Mutating a nanobody against a bacterial metal-sulfur cluster assembly factor

The site on this bacterial metal-sulfur cluster assembly factor poses a problem of mixed chemistry. Its helical surface sets charged aspartates and lysines beside leucine and isoleucine, with proline and tyrosine in nearby loops. A binder must bury the nonpolar groups without leaving charges cut off from both water and hydrogen-bond partners. All structures and binding effects described here are computed, and none comes from experiment.

Target sequence: MRMRRDLKNIDDPIIKDILDLLIPIQDPELGLSIVDLGLVYDIRYDLDKKELEIDVTLTTPYCPWGDAMLNQIEEAVKGYKGFQKVSVNVVWDPPYNPMEMAEDYIKEMIGLY

Starting nanobody (VHH) sequence: QVQLQESGGGLVQAGGSLRLSCKASGITLSDYVTTWYRQAPGKERELVALITSTGFTLTVDSVKGRFTISRDNVQNTVYLEMNNLKPEDTAVYYCNANSVRRRENYWGQGTQVTVSS

Backbone model:
């Protein structure tokens, strides 16, 4: 079972760059950054094999635009550091909880207090 | 107090060039991802280019080869060099600085770019 990592506190320049590349990508229903919403659960890479895996969740399992968001994530990191195999995985565990996972200003914007 | 000041916009004829600047005070831009967005009237704000805290750059396909983003750490300024400008590049251009680690997100007020004929 894959776990959600605290990526924002990991001191790894590759993880920092990948998060930076993902910031402009928006959740299609909310129109807010998938990074600031806390939807990026994990980033794993292997420089020798040139493989990159990104685990994300969706705000709802019935989101019809989820494939487009996954394509945007893949395109944003394509070619970074010579990675040749990029996998974007949708994961559901732990269940998304914006009270725990989203940035404070996001909670105010979507009405969570 | 944090401020991002965009400058360098203006009126230019198609095929011309401009260089936009985003000068920061109150933060050090090399700790942030700095992004240029643009918004044309009646359209949604869209990504143009970004430079990561480590200096990696990305430009969108519609401006690739024409626009270049760079950062000067001494001047604490991010630039957008725009060449071979087209009327469809007409928009207000916004600078954004975001740090996931610091949980900070700042916007400038925008600078108008108008490309005629």
């Amino acid at each position: 079972m894959r776990m959600r990592r605290d990526l924002k506190n990991i001191d790894d320049p590759i993880i920092k760059d990948i998060l930076d590349l993902l910031i402009p990508i928006q959740d299609p229903e909310l129109g807010l950054s998938i990074v600031d919403l806390g939807l990026v659960y994990d980033i794993r890479y292997d420089l020798d094999k040139k493989e990159l895996e990104i685990d994300v969740t969706l705000t709802t399992p019935y989101c019809p635009w989820g494939d487009a968001m996954l394509n945007q994530i893949e395109e944003a990191v394509k070619g970074y550091k010579g990675f040749q195999k990029v996998s974007v995985n949708v994961v559901w565990d732990p269940p998304y909880n914006p009270m725990e996972m989203a940035e404070d200003y996001i909670k105010e914007m979507i009405g969570l207090y | 107090q944090v401020q991002l000041q965009e400058s360098g916009g203006g009126l230019v004829q198609a095929g011309g060039s401009l260089r936009l600047s985003c000068k920061a005070s109150g933060i050090t831009l090399s700790d942030y991802v700095t992004t240029w967005y643009r918004q044309a009237p009646g359209k949604e704000r869209e990504l143009v280019a970004l430079i990561t805290s480590t200096g990696f750059t990305l430009t969108v396909d519609s401006v690739k080869g024409r626009f270049t983003i760079s950062r000067d750490n001494v001047q604490n300024t991010v630039y957008l060099e725009m060449n071979n400008l087209k009327p469809e590049d007409t928009a207000v251009y916004y600078c954004n600085a975001n740090s996931v680690r610091r949980r900070e997100n700042y916007w400038g007020q925008g600078t108008q770019v108008t490309v005629s004929s």

Residues are numbered sequentially along each chain, not by an antibody scheme. Mutations are always in the binder, and each candidate is built from and compared with the best design so far, called the working design.

In the starting model, the binder's CDR2 loop hydrogen-bonds to target D17 through T52 and T54, and to target D20 through the backbone of S53. Binder L50, F56 and L58 gather around target L21, and framework L47 meets target P24. V33 in CDR1 rests against target D20. In CDR3, N98 and V100 contact target I23, and R103 forms a salt bridge with target E103.

The first candidate combines T52->G and L58->G, and its predicted binding is far weaker. T52 bonds to target D17 and lies against D20, while L58 contacts target L21 and A76. Glycine removes both side chains and loosens the backbone, and the model finds no reliable placement for the binder. The loss cannot be assigned to either mutation alone.

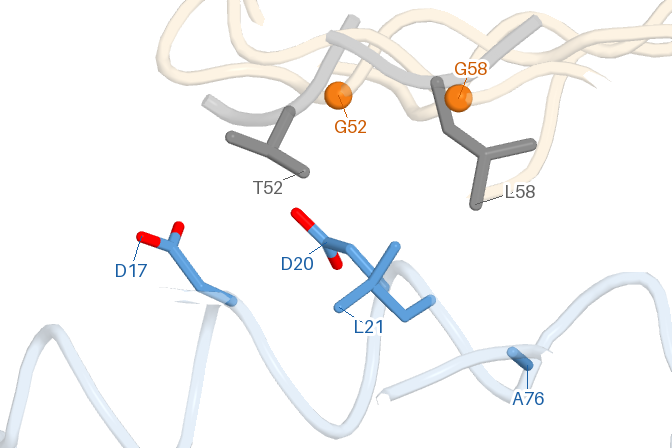
T52->G and L58->G with target D17, D20, L21 and A76; in the close-ups, old side chains are gray, new ones orange and target residues blue. Only one of the repeated predictions is pictured each time, with dashes for its possible hydrogen bonds; some don't hold up in repeat predictions, and the text doesn't count them.

With S53->L and N98->S, the nanobody is much less likely to bind, by the model. In the starting design, the backbone of S53 bonds to target D20 and N98 touches target I23, but the mutant's binding geometry is uncertain. Leucine may crowd the aspartate, or serine may be too short to reach the isoleucine.

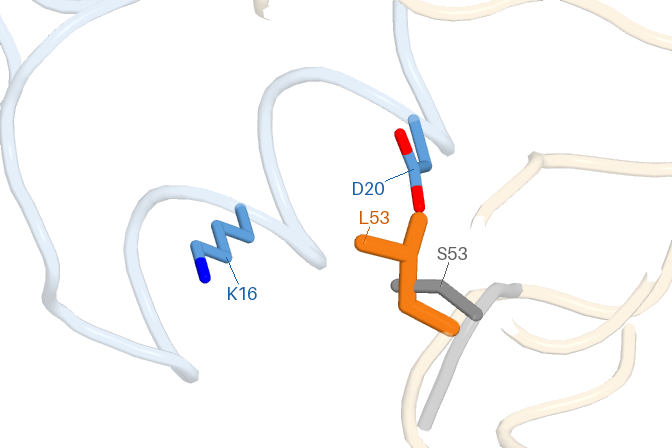
S53->L, laid onto the earlier design's pose, with target K16 and D20.

Pairing T54->S with F56->N decreases predicted affinity. T54 bonds to target D17, and the ring of F56 lies against target L21 and Y80. Serine retains a hydroxyl, whereas asparagine replaces a nonpolar ring with a small amide, which is the larger chemical change. The complex is not dependably modelled, however, and the two effects are not separated.

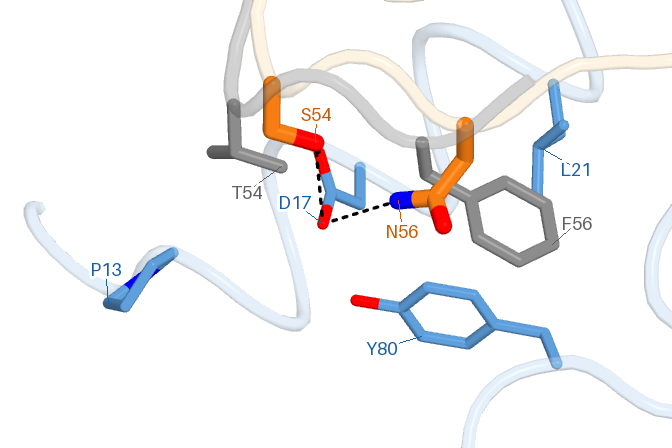
T54->S and F56->N with target P13, D17, L21 and Y80.

L58->F leaves predicted binding about the same. Leucine touches target L21 and A76, and phenylalanine keeps only L21. The larger hydrophobic group appears to be tolerated without adding anything, so the starting sequence remains the working design.

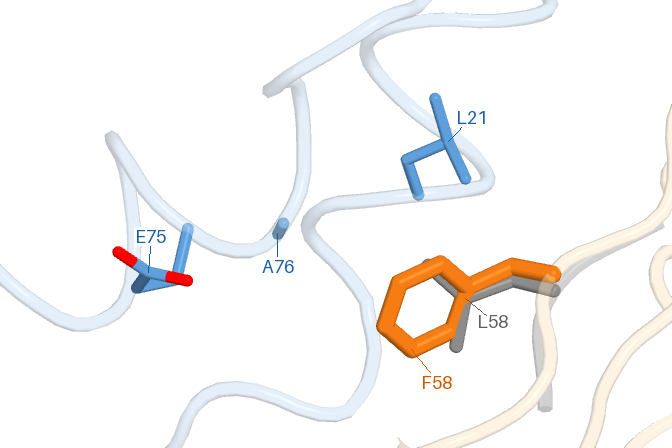
L58->F with target L21, E75 and A76.

F56->Y makes the modelled interaction stronger. Tyrosine keeps the ring's contacts with target L21 and Y80, and binder Y37, in the framework, now reaches target P24. No hydrogen bond appears for the added hydroxyl, so the gain may come from a small shift in how the nanobody sits. This candidate becomes the working design.

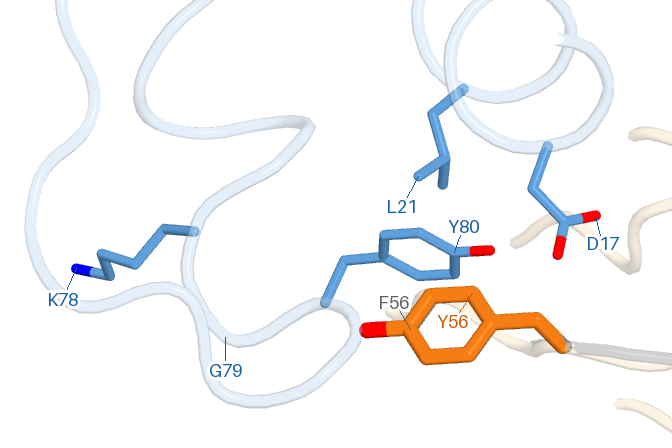
F56->Y with target D17, L21, K78, G79 and Y80.

After R101->T, predicted affinity is essentially unchanged. In the current model, the arginine only grazes target K8 and N9, and threonine only grazes K8. Such marginal contact is consistent with the lack of effect, and the mutation is not adopted.

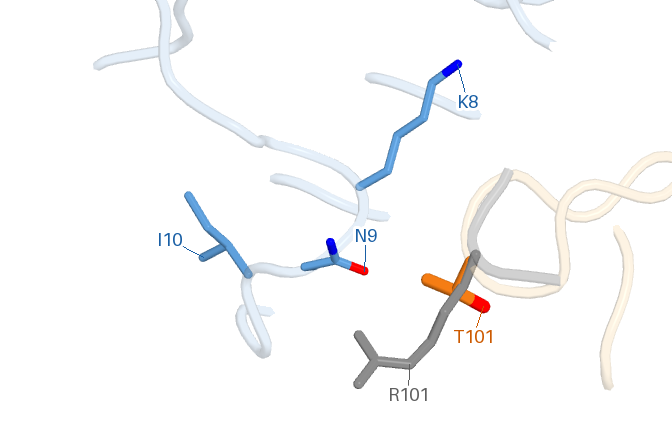
R101->T with target K8, N9 and I10.

The Y56->T candidate is inferior by the score. Threonine still touches target Y80 and gains a hydrogen bond to target D17, but it loses the ring's contact with target L21. The new polar bond apparently does not make up for the lost nonpolar packing.

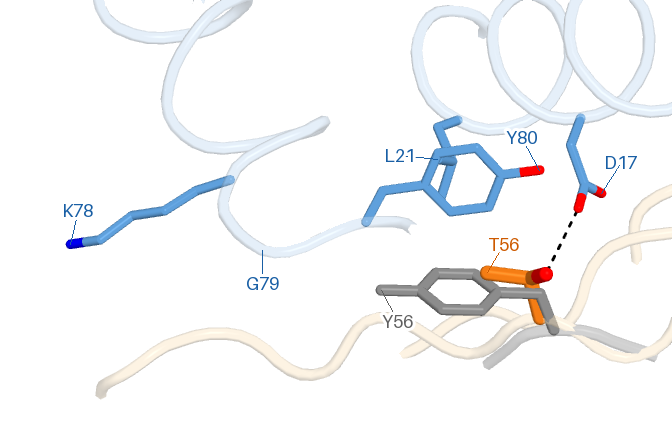
Y56->T with target D17, L21, K78, G79 and Y80.

For Y56->N, predicted binding is much weaker. With the ring against target L21 and Y80 gone, the model cannot settle on a bound arrangement. This single mutation supports the inference that a small amide suits this hydrophobic patch poorly, and that asparagine contributed to the earlier loss with T54->S and F56->N.

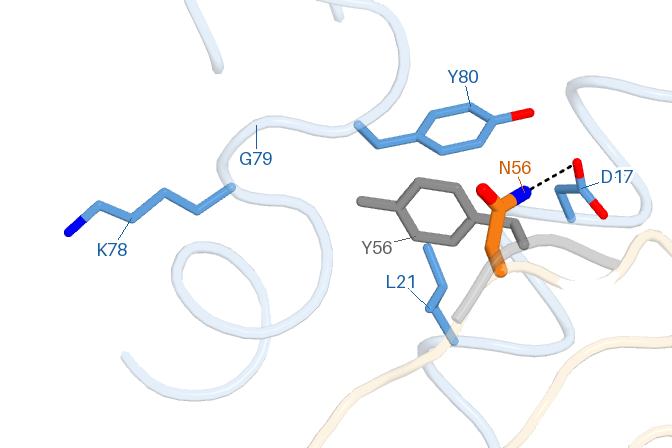
Y56->N with target D17, L21, K78, G79 and Y80.

T52->H causes a large decrease in predicted affinity. In the working design, threonine bonds to target D17 while fitting against D20 and L21. The histidine variant has no trustworthy bound structure, but an imidazole ring is plausibly too bulky for so enclosed a position.

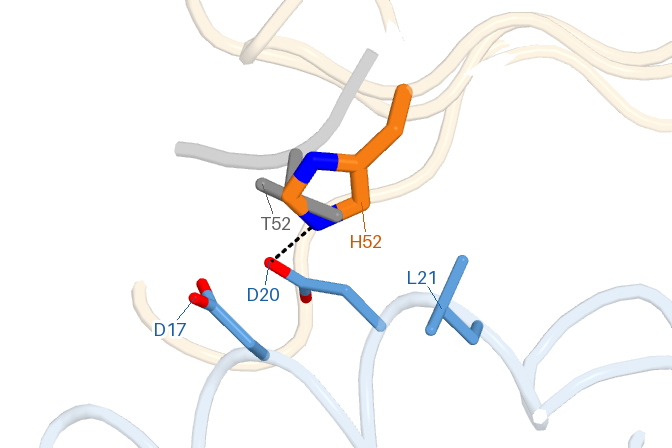
T52->H with target D17, D20 and L21.

Introducing V33->Y and N98->Y together makes the modelled interaction far weaker. V33 lies against target D20 and I23, and N98 also contacts I23. Two large rings aimed at the same stretch of helix may prevent a close approach. The binder's placement becomes uncertain, and neither tyrosine can be singled out.

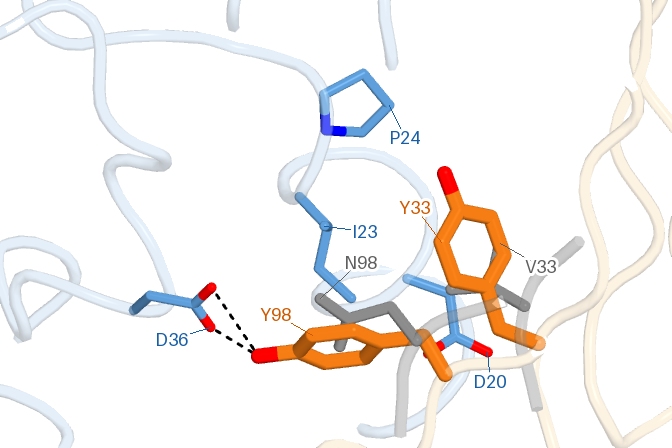
V33->Y and N98->Y with target D20, I23, P24 and D36.

With Y56->H, the binder is less likely to bind, by the model. Histidine still contacts target L21 and Y80, but binder V33 loses target I23 and binder Y37 loses target P24. Taken with the threonine and asparagine variants, this suggests that the position prefers a six-membered aromatic ring to a smaller, more polar group.

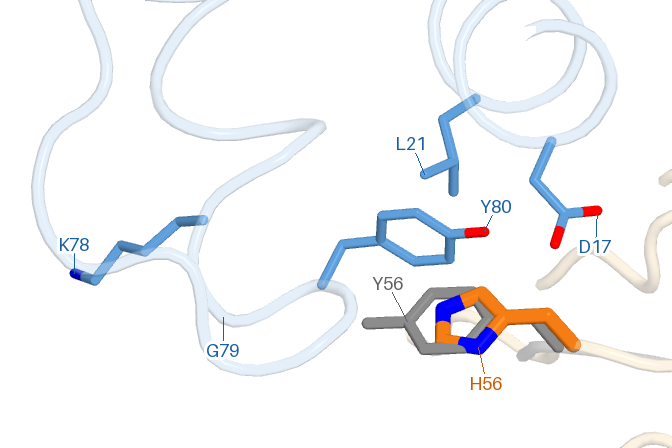
Y56->H with target D17, L21, K78, G79 and Y80.

L50->M weakens predicted binding. Methionine touches target L21 and P24, as leucine does, yet binder V33 and Y37 again lose their contacts with target I23 and P24, respectively. Branched leucine may seat the neighboring residues better than the longer, more flexible methionine.

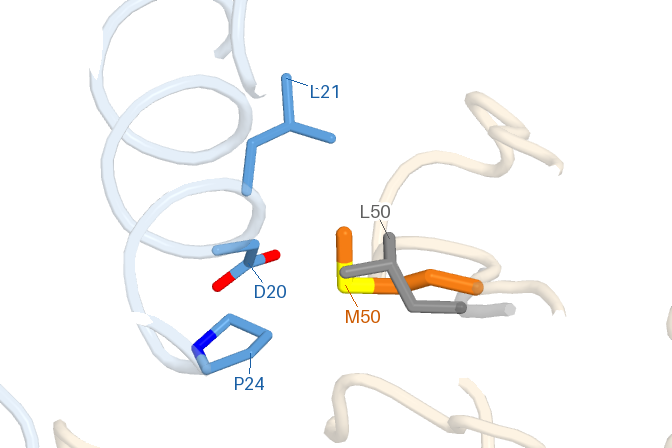
L50->M with target D20, L21 and P24.

The S53->D candidate is far inferior by the score. In the working design, serine bonds to target D20 through both its backbone and its side chain. Aspartate would put a negative charge in place of a hydrogen-bond donor next to that carboxylate. Repulsion is a likely cause, although the mutant complex is too uncertain to show it.

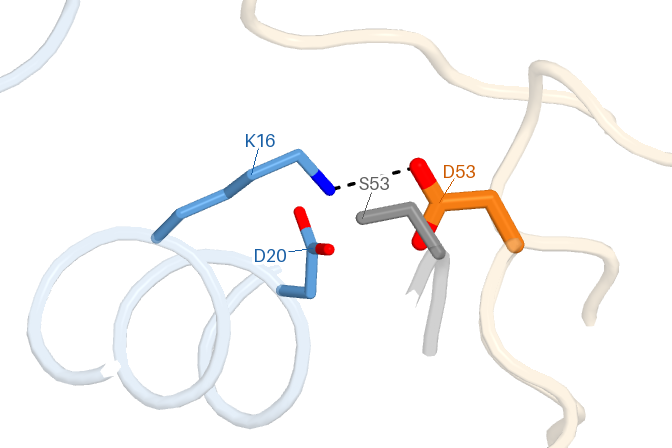
S53->D with target K16 and D20.

Predicted affinity decreases with T52->N. Asparagine keeps the hydrogen bond to target D17 and adds one to D20, and binder T35 gains contact with target P24. However, position 52 no longer lies against target D17 or L21, binder S53 loses its bonds to D20, and binder T54 loses its packing against D17. The amide seems to win its new bond at the expense of the surrounding loop.

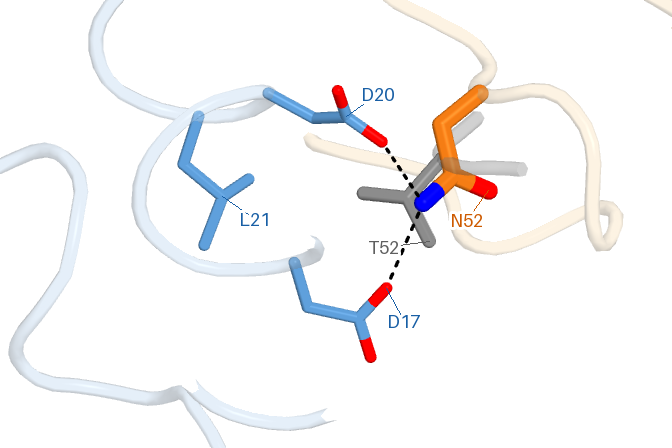
T52->N with target D17, D20 and L21.

V33->A makes predicted binding much stronger. Valine touches target D20 and I23, whereas alanine touches only D20, so the contacts do not explain the gain. One possibility is that the smaller side chain relieves crowding against the helix, which would also fit the poor result of the candidate with tyrosine here. The mutation joins Y56 in the working design.

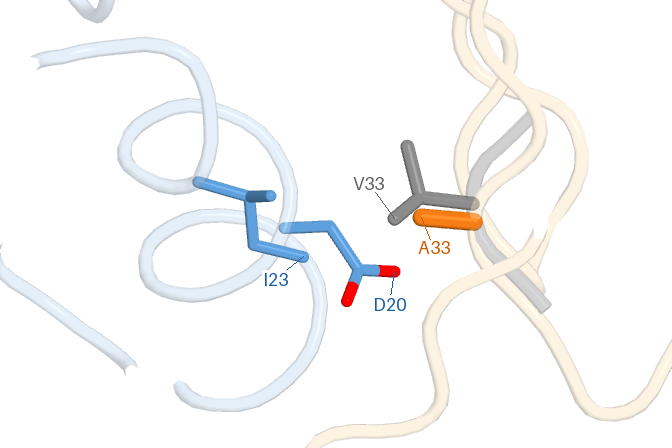
V33->A with target D20 and I23.

Combining T54->S with R101->T increases predicted affinity. Serine keeps the hydrogen bond to target D17, though not threonine's packing against it. In this working design, R101 sits near the like charge of target K16, and neutral threonine contacts that lysine instead. Elsewhere, binder N105 gains a hydrogen bond to target D36 and contact with target Y105, while binder V100 loses target V35. Relief of repulsion may contribute, but R101->T alone made no clear difference earlier and T54->S is not tested alone, so the credit belongs to the pair. Both are carried forward.

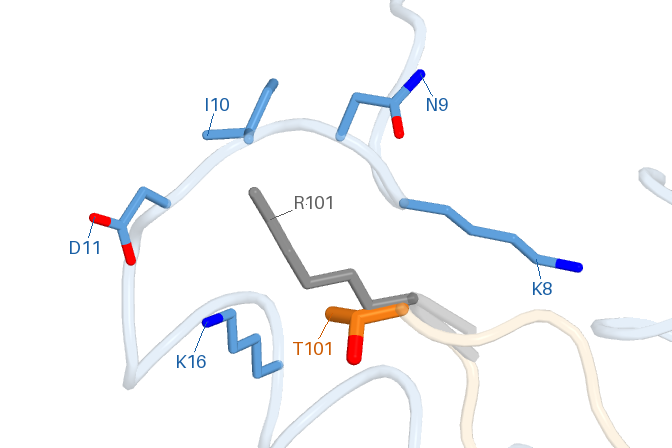
R101->T with target K8, N9, I10, D11 and K16.

On this new background, L58->F leaves the modelled interaction about as strong as before. The side chain trades contact with target L21 for A76. Binder R103 loses a salt bridge to target D6, and binder N105 loses its bond to target D36, without a clear net effect. Leucine is retained.

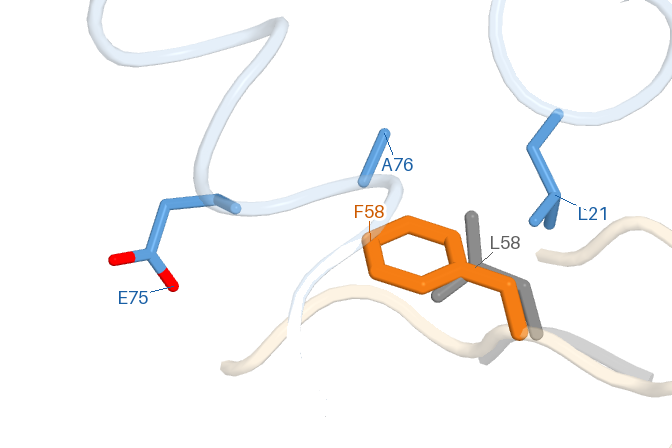
L58->F with target L21, E75 and A76.

The best design overall carries V33->A, T54->S, F56->Y and R101->T. Its predicted binding is far stronger than that of the starting nanobody, and its interface is modelled with confidence.

Final sequence: QVQLQESGGGLVQAGGSLRLSCKASGITLSDYATTWYRQAPGKERELVALITSSGYTLTVDSVKGRFTISRDNVQNTVYLEMNNLKPEDTAVYYCNANSVTRRENYWGQGTQVTVSS

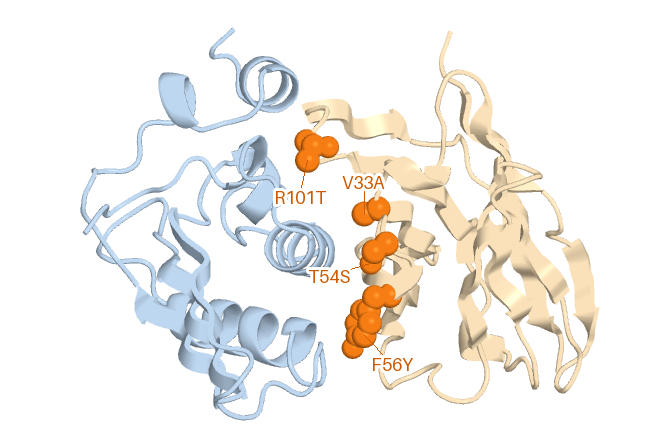
The whole final complex, with the target in pale blue, the binder in pale orange and side chains that differ from the start as orange spheres.

The predictions favor a binder that meets target D17 and D20 with small, neutral hydroxyl residues: threonine at binder position 52, serine at 53, and serine or threonine at 54. Beside them, alanine is preferred to valine at 33. The nonpolar surface of target L21, P24 and Y80 is best served by tyrosine at 56, ahead of phenylalanine, and by leucine at 50, with framework Y37 and L47 also covering P24. Position 58 accepts leucine or phenylalanine.

In CDR3, the final model places N98 and V100 against target I23, neutral T101 beside target K16, and R103 in salt bridges with target D6 and E103. Binder N98 and N105 also hydrogen-bond to target D36, although none of these CDR3 contacts is individually shown to be essential. The predictions argue against a negative charge at 53, histidine or asparagine at 52, smaller polar residues at 56, methionine at 50, and paired tyrosines at 33 and 98. They also disfavor gaining a hydrogen bond at the cost of the close fit around target D20 and L21.